# Reading a minibinder's interface with a HigA2-like protein

The target is a HigA2-like helix-turn-helix domain-containing protein from Glomeromycetes, or possibly one domain of it. Its binding site combines a hydrophobic patch between helices, an arginine-bearing edge and a largely nonpolar surface near the N-terminus.

Target sequence: MEKVIKRMTRPGYRRINQGLLPNATTEEKLKYQLCQNISRHTRENNLAEKELGKKLGIDQVKVEYILFAHINKLILGELVAYVDNLHIPLEIKISSQDGRPETTPHRTH

Starting binder, 64 residues in three helices: PSEAEIKEALSIIERAIKLAEEDNLPEEIRKRIKRGYEIIKEGHTQPLYFILDQVEEMLEAYAQ

The predicted pose of the binder on its target:
């Protein structure tokens, strides 16, 4: 396994988490990131797929969609709810242009 | 993703499957790695980088 780790450190490989969906919408990027968080959480806590499904109250088909980021089969709101259920830390930053975060809920006025 | 990125990803994951079997990783982990490979091989390449990230993390958890 060290061989795989050494290969993972090669310059070409490090682009894997960069731009995972070229020209993806903001919604698609958010779904993807939430799936990353849930998947990482499940591995770090040694949750089996069936345990995750039981914990979230979802079937194994939905679990697979989450764990492999089938974002076209997922709703952004349900992913947010799953993250809350798992108590995964989540920060949403809304930038005006230059990446400066603002915590304004979208109040249209 | 490019054809070159897809080929490289499949090669990496094939290697990961073999290593996971040789080192007797938990069955859940081996199944996850194999499923990731199958998804990409079936042409569902949209989650390619996600799957590579998952495979890397799983192998690192058991690296010696």
């Amino acid at each position: 396994m060290e061989k795989v780790i050494k290969r993972m450190t090669r310059p070409g490989y490090r682009r894997i988490n960069q731009g995972l969906l070229p020209n993806a919408t903001t919604e698609e990027k958010l779904k993807y990131q939430l799936c990353q968080n849930i998947s990482r959480h499940t591995r770090e806590n040694n949750l089996a797929e069936k345990e995750l499904g039981k914990k979230l109250g979802i079937d194994q088909v939905k679990v697979e969609y989450i764990l492999f980021a089938h974002i076209n089969k997922l709703i952004l709101g349900e992913l947010v709810a799953y993250v809350d259920n798992l108590h995964i830390p989540l920060e949403i930053k809304i930038s005006s242009q230059d990446g400066r975060p603002e915590t304004t809920p979208h109040r249209t006025h | 993703p490019s054809e070159a990125e897809i080929k490289e990803a499949l090669s990496i994951i094939e290697r990961a499957i073999k290593l996971a079997e040789e080192d007797n990783l938990p069955e859940e982990i081996r199944k996850r790695i194999k499923r990731g490979y199958e998804i990409i091989k079936e042409g569902h390449t949209q989650p390619l980088y996600f799957i590579l990230d998952q495979v890397e993390e799983m192998l690192e958890a058991y690296a010696q």

Every structure and every shift in binding described here comes from computation, with no experiment to confirm it. Each step mutates the parent sequence, meaning the best binder so far, and only variants that improve on it are carried forward.

## The central patch and the rim

Step 1 tries F50L/E57D in binder helix 3. F50 sits among target Y32, C35, Q36, L67, F68 and A69, while E57 forms salt bridges with target R40 and R43. Predicted affinity falls sharply, and no reliable complex emerges. Both side chains shrink and may no longer reach their partners, though their effects cannot be separated.

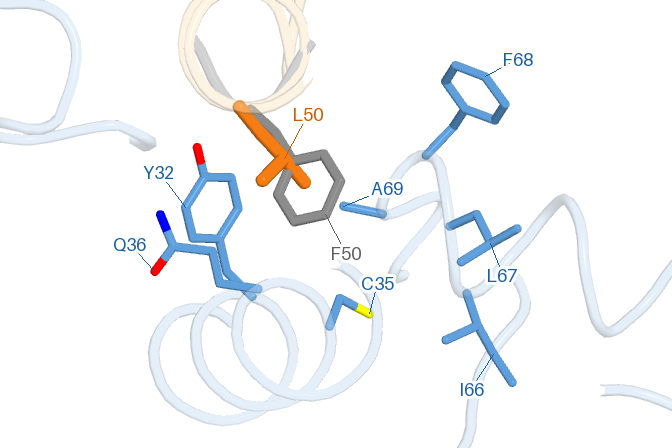
F50L overlaid on the parent's pose near target Y32, L67 and F68, with the old side chain gray, the new one orange and target residues blue. Only one of the repeated predictions is pictured each time, with dashes for its possible hydrogen bonds; the description keeps to bonds found in a majority of the models.

Step 2 makes E8Q/D23N in helix 1, where E8 pairs with target R10 and D23 rests on target M1. Predicted affinity increases, and this becomes the parent sequence. Q8 only grazes target R10, and N23 stays against target M1. With a salt bridge lost, the contacts do not explain the gain.

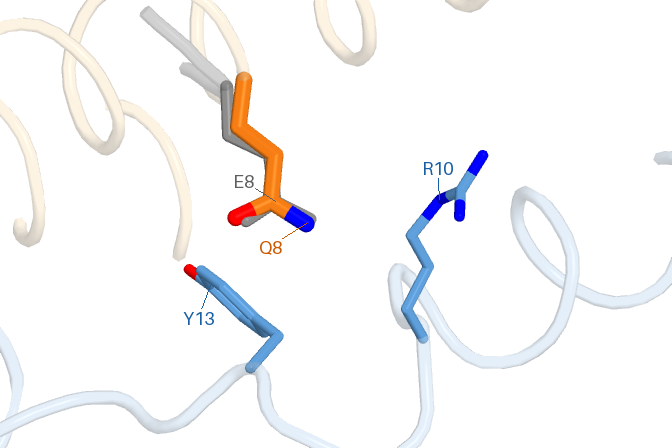
E8Q beside target R10 and Y13.

In step 3, L19V/Q46E alters a helix 1 leucine touching target M1 and I5 and a loop glutamine hydrogen-bonded to target Y32. The variant is a poorer predicted binder. V19 reaches only target I5, and E46 bonds to target N72 instead. Either lost contact could be responsible.

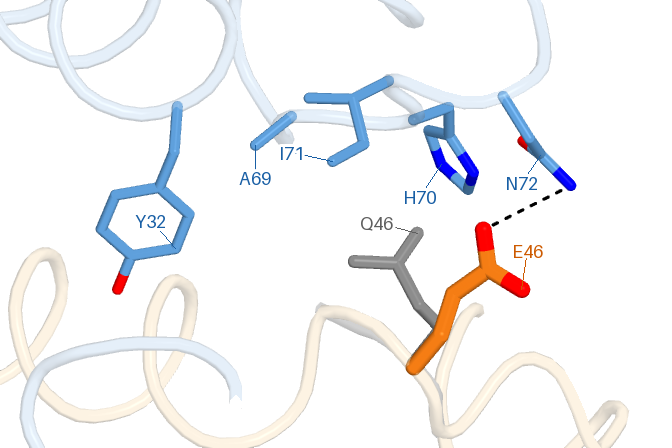
Q46E near target Y32, I71 and N72.

Step 4 combines H44N/D53N/Q54E. Loop residue H44 has no stable partner. On helix 3, D53 pairs with target R15 and bonds to target G19's backbone, while Q54 hydrogen-bonds to target S39 and R43. The variant comes out ahead in the prediction and becomes the parent sequence.

N44 now bonds to target H70, and E54 keeps the bond to target S39 while forming a salt bridge with target R43. These gains plausibly outweigh the losses at N53, which merely brushes target Q18 and Q36.

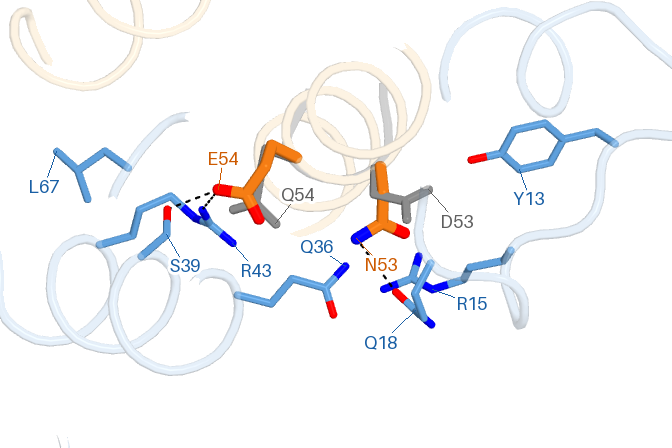
Q54E and D53N with target R15, Q18, Q36, S39 and R43.

## The target's N-terminal region

Step 5 is R15K/E56A. Binder R15, on helix 1, pairs with target E2 and touches target I5. E56, on helix 3, contacts target V4, M8, Y13 and R15. The pair is predicted to be harmless, with no gain. K15 has no lasting contact and A56 retains only target M8, suggesting that both original salt bridges are dispensable.

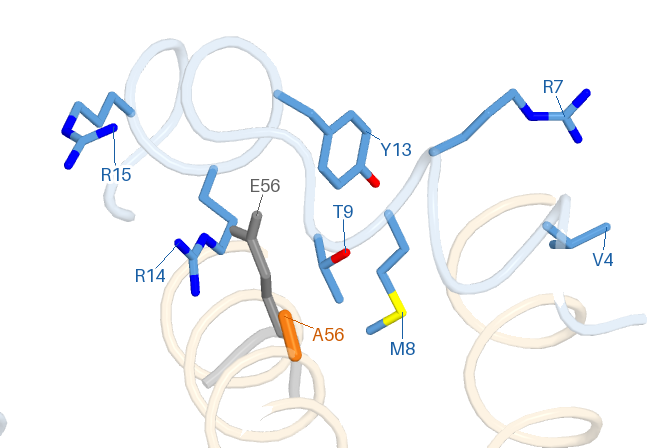
E56A among target V4, M8, Y13 and R15.

Step 6, L19H/I39L, changes the leucine lying against target M1, E2 and I5 and a helix 2 isoleucine against target F68 and H70. Predicted affinity decreases greatly. H19 disengages, and binder N23 and L25 lose target M1, while L39 and binder N44 lose target H70. A more polar residue and a differently branched one may thus loosen separate patches.

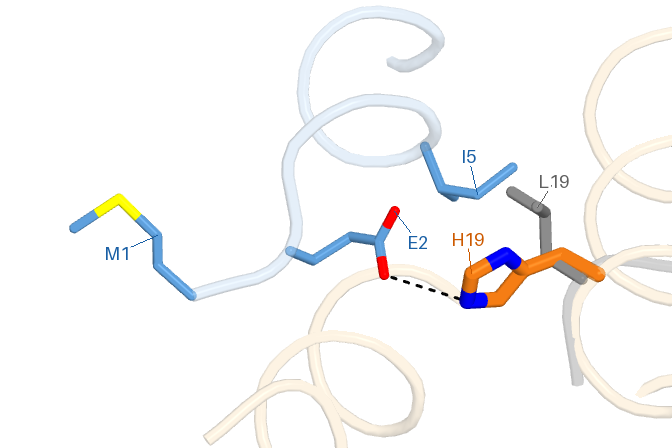
L19H beside target M1, E2 and I5.

Step 7 introduces Q46T/N53L. In this parent, Q46 lightly touches target I71 and N72, as N53 does target Q18 and Q36. The variant comes out behind in the prediction. T46 finds no regular partner, while L53 settles against both target glutamines, whose polar amides may suit leucine poorly.

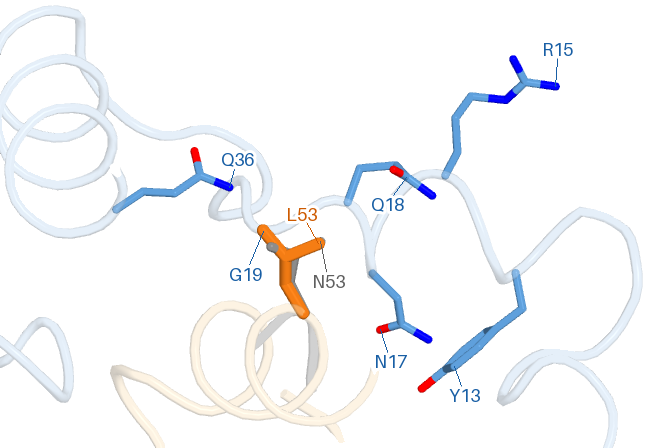
N53L near target Q18, G19 and Q36.

Step 8 tests L19F/E54K/Y62F. L19 covers the target's N-terminus, E54 engages target S39 and R43, and Y62, late in helix 3, skims target M1. The combination is predicted to be very harmful, and the binder cannot be placed with confidence. Lysine facing target R43 suggests repulsion, though the bulkier F19 could contribute.

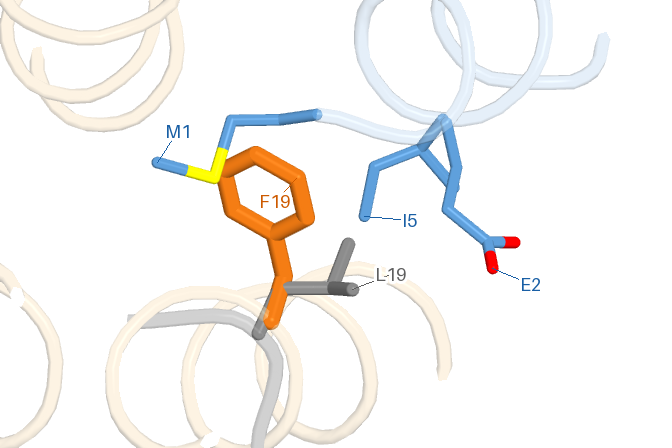
L19F overlaid on the parent's pose beside target M1, E2 and I5.

Step 9 makes R32Q/E56Y. On helix 2, R32 hydrogen-bonds to target T42 and the backbone of target L47, close to the like charge of target R43. E56 meets target V4, M8, Y13 and R15. Predicted affinity falls steeply, leaving no trustworthy model. Since position 56 accepts alanine, tyrosine's bulk or the change at 32 seems a likelier cause than losing glutamate.

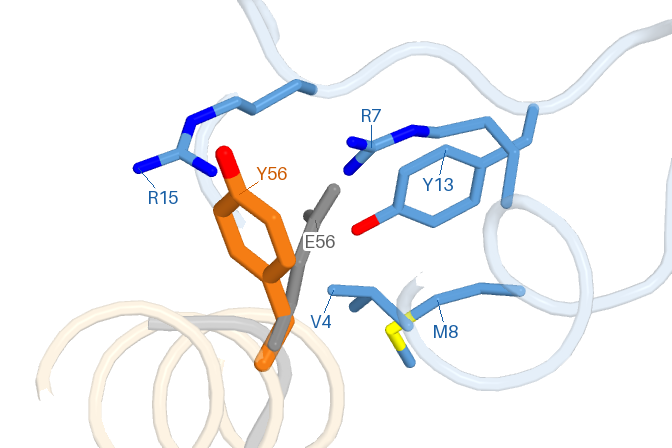
E56Y overlaid on the parent's pose among target V4, M8, Y13 and R15.

Step 10, E56A/A63Q, removes that same glutamate and replaces a tail alanine touching target M1. Predicted affinity is essentially unchanged. A56 makes no consistent contact, and Q63 leans on target E2. Again, binder E56 appears optional.

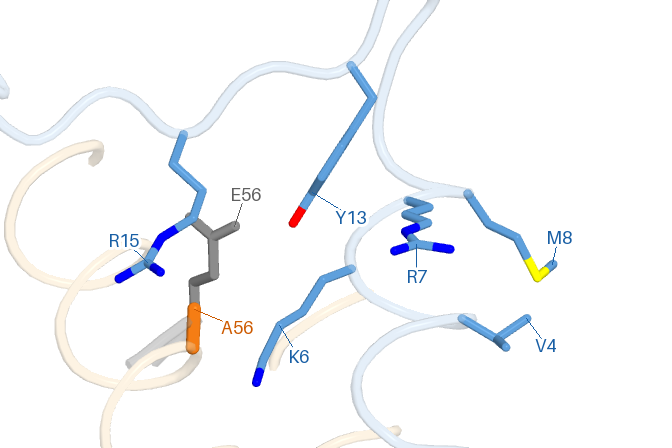
E56A near target V4, R7, M8 and R15.

## Helix 2 and the flanks of the site

Step 11 brings together R32Y/Y49S/E60R. R32 bonds to target T42 and L47, while on helix 3, Y49 touches target G19 and E60 touches target V4. The variant draws level in the prediction. Binder Y32 lies against target L67 and F68, bonding to the former's backbone; S49 meets target L20, and R60 target I5. The new contacts may simply offset the old.

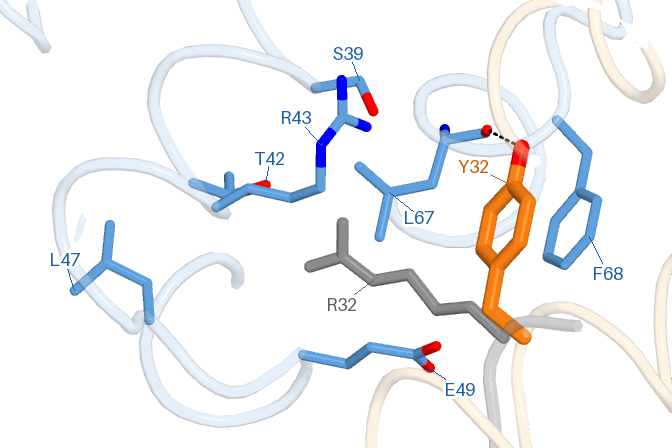
R32Y among target T42, L47, L67 and F68.

Step 12 applies L19P/R32L to the leucine at the target's N-terminus and the arginine bonded to target T42 and L47. This is a far poorer predicted binder, with no dependable placement. Proline lacks a backbone amide hydrogen and probably disrupts helix 1, while the L32 side chain cannot hydrogen-bond.

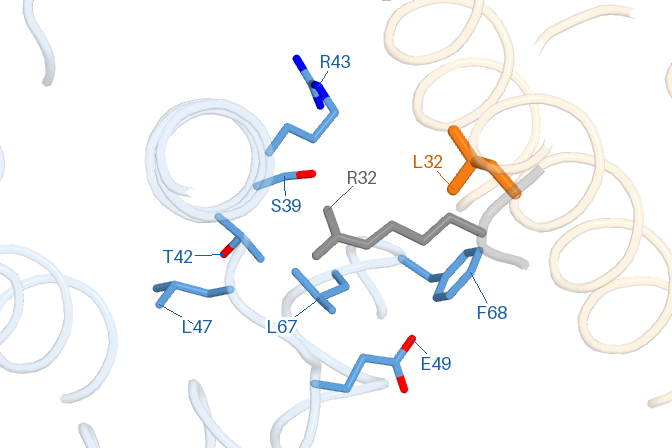
R32L near target T42, R43 and L47.

Step 13 is N23D/R32K/N44F. N23 contacts target M1, R32 bonds to target T42 and L47, and N44 bonds to target H70. Predicted affinity decreases markedly. D23 keeps its contact, but K32 only skims its neighbors and F44 has no steady partner. The missing hydrogen bonds are a plausible cause, although the restored charge at 23 may also matter.

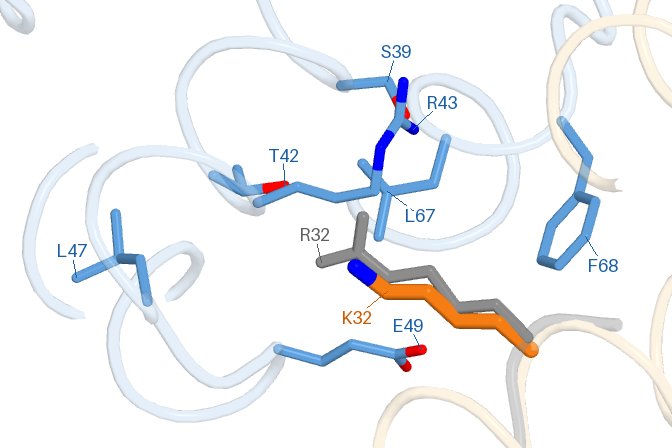
R32K near target T42, R43, L67 and F68.

## Helix 3 and its neighbors

Step 14 tries K31R/F50D/E60F. K31, on helix 2, has no regular contact, F50 fills the central patch, and E60 touches target V4. The variant comes out far behind in the prediction, its binding arrangement uncertain. Burying a charged aspartate in a hydrophobic patch is the likeliest problem.

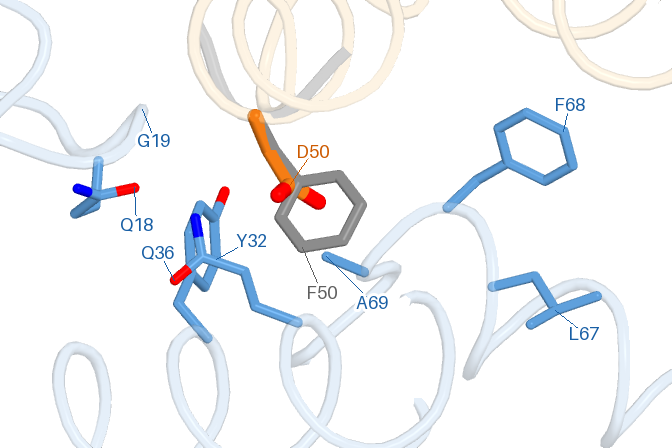
F50D overlaid on the parent's pose among target Y32, L67, F68 and A69.

In step 15, Y49T/E60W replaces the residues touching target G19 and V4, respectively. Predicted affinity falls a long way, without a convincing complex to inspect. Both positions tolerate change in step 11, so tryptophan's size or threonine's weak helix preference may be responsible.

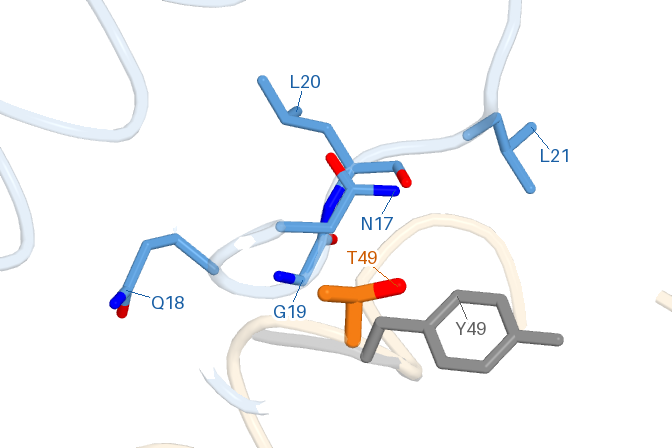
Y49T overlaid on the parent's pose beside target G19, L20 and L21.

Step 16 makes E28L/L48M. On helix 2, E28 touches target A48 and bonds to the backbone of target E49, near that residue's negative charge. L48, on helix 3, has no stable target contact. Predicted affinity rises, giving a new parent sequence.

L28 rests on target N46, M48 remains unengaged, and binder Q46 gains hydrogen bonds to the backbones of target A69 and I71. Relief of charge repulsion is a reasonable explanation, though M48 could help indirectly.

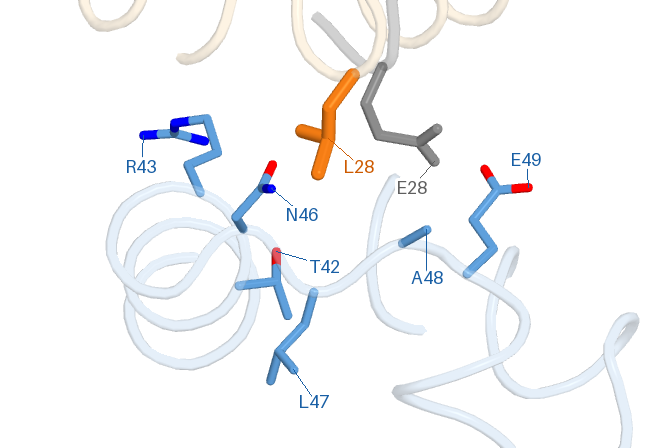
E28L beside target N46, A48 and E49.

Step 17 introduces L52E/L59P in helix 3. L52 grazes target M8, whereas L59 nestles against target M1, V4 and I5. The pair is predicted to be severely harmful and yields no reliable complex. Proline probably distorts the helix, and a charge at 52 may disturb nonpolar packing.

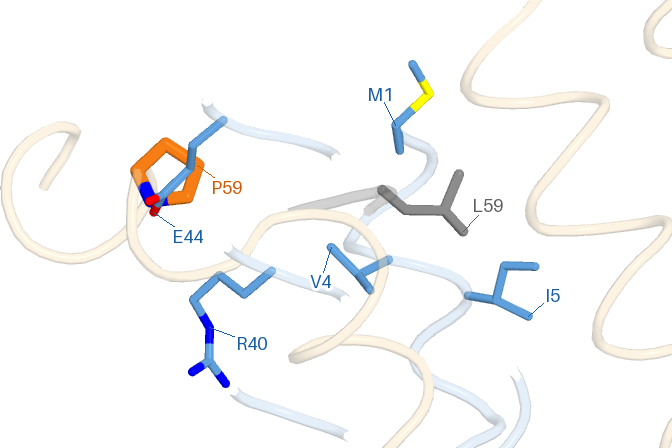
L59P overlaid on the parent's pose near target M1, V4 and I5.

Step 18 tests R35F/F50Y. On helix 2, R35 forms a salt bridge with target E64 and lies against target F68, while F50 occupies the central patch. Predicted affinity decreases sharply, and the new contacts are uncertain. Phenylalanine cannot replace the salt bridge, and the patch may not accommodate tyrosine's hydroxyl.

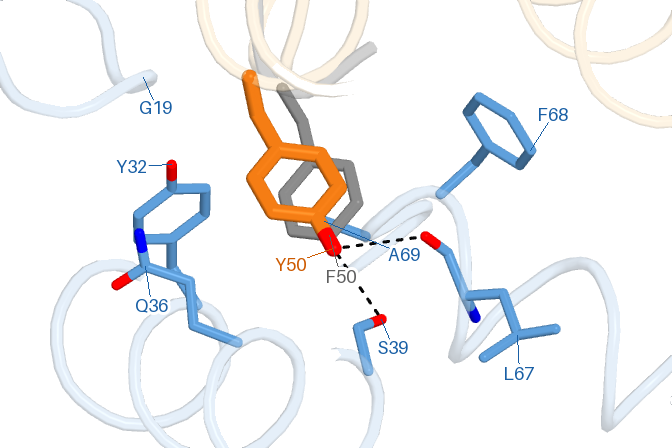
F50Y among target Y32, Q36, L67 and F68.

## The whole interface

The best design carries E8Q/D23N/E28L/H44N/L48M/D53N/Q54E, from steps 2, 4 and 16. It is a far better predicted binder than the start, with a confidently modelled interface.

Final sequence: PSEAEIKQALSIIERAIKLAEENNLPELIRKRIKRGYEIIKEGNTQPMYFILNEVEEMLEAYAQ

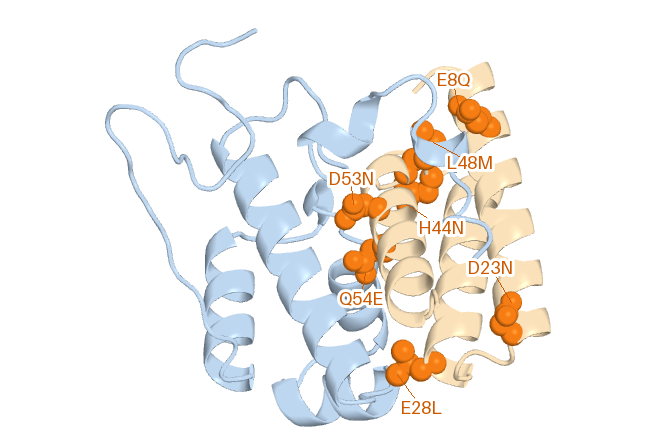
The final complex, with the target pale blue, the binder pale orange and side chains that differ from the start as orange spheres.

The predictions favor phenylalanine at binder position 50, against target Y32, L67 and F68, with I39 alongside and leucines at 19 and 59 covering the target's N-terminus. Around these, they favor complementary polar groups: binder E54 and E57 at the target's R40 and R43 edge, binder R35 opposite target E64, and binder N44 and Q46 hydrogen-bonding around target H70. An uncharged residue appears to suit binder position 28, while 32, 49, 56 and 60 accept some substitutions.

The predictions disfavor helical prolines, positive charge at binder position 54, every tested replacement of F50, and aromatic residues at 56 or 60. Because every step changes several residues, each of these single-position preferences remains an inference.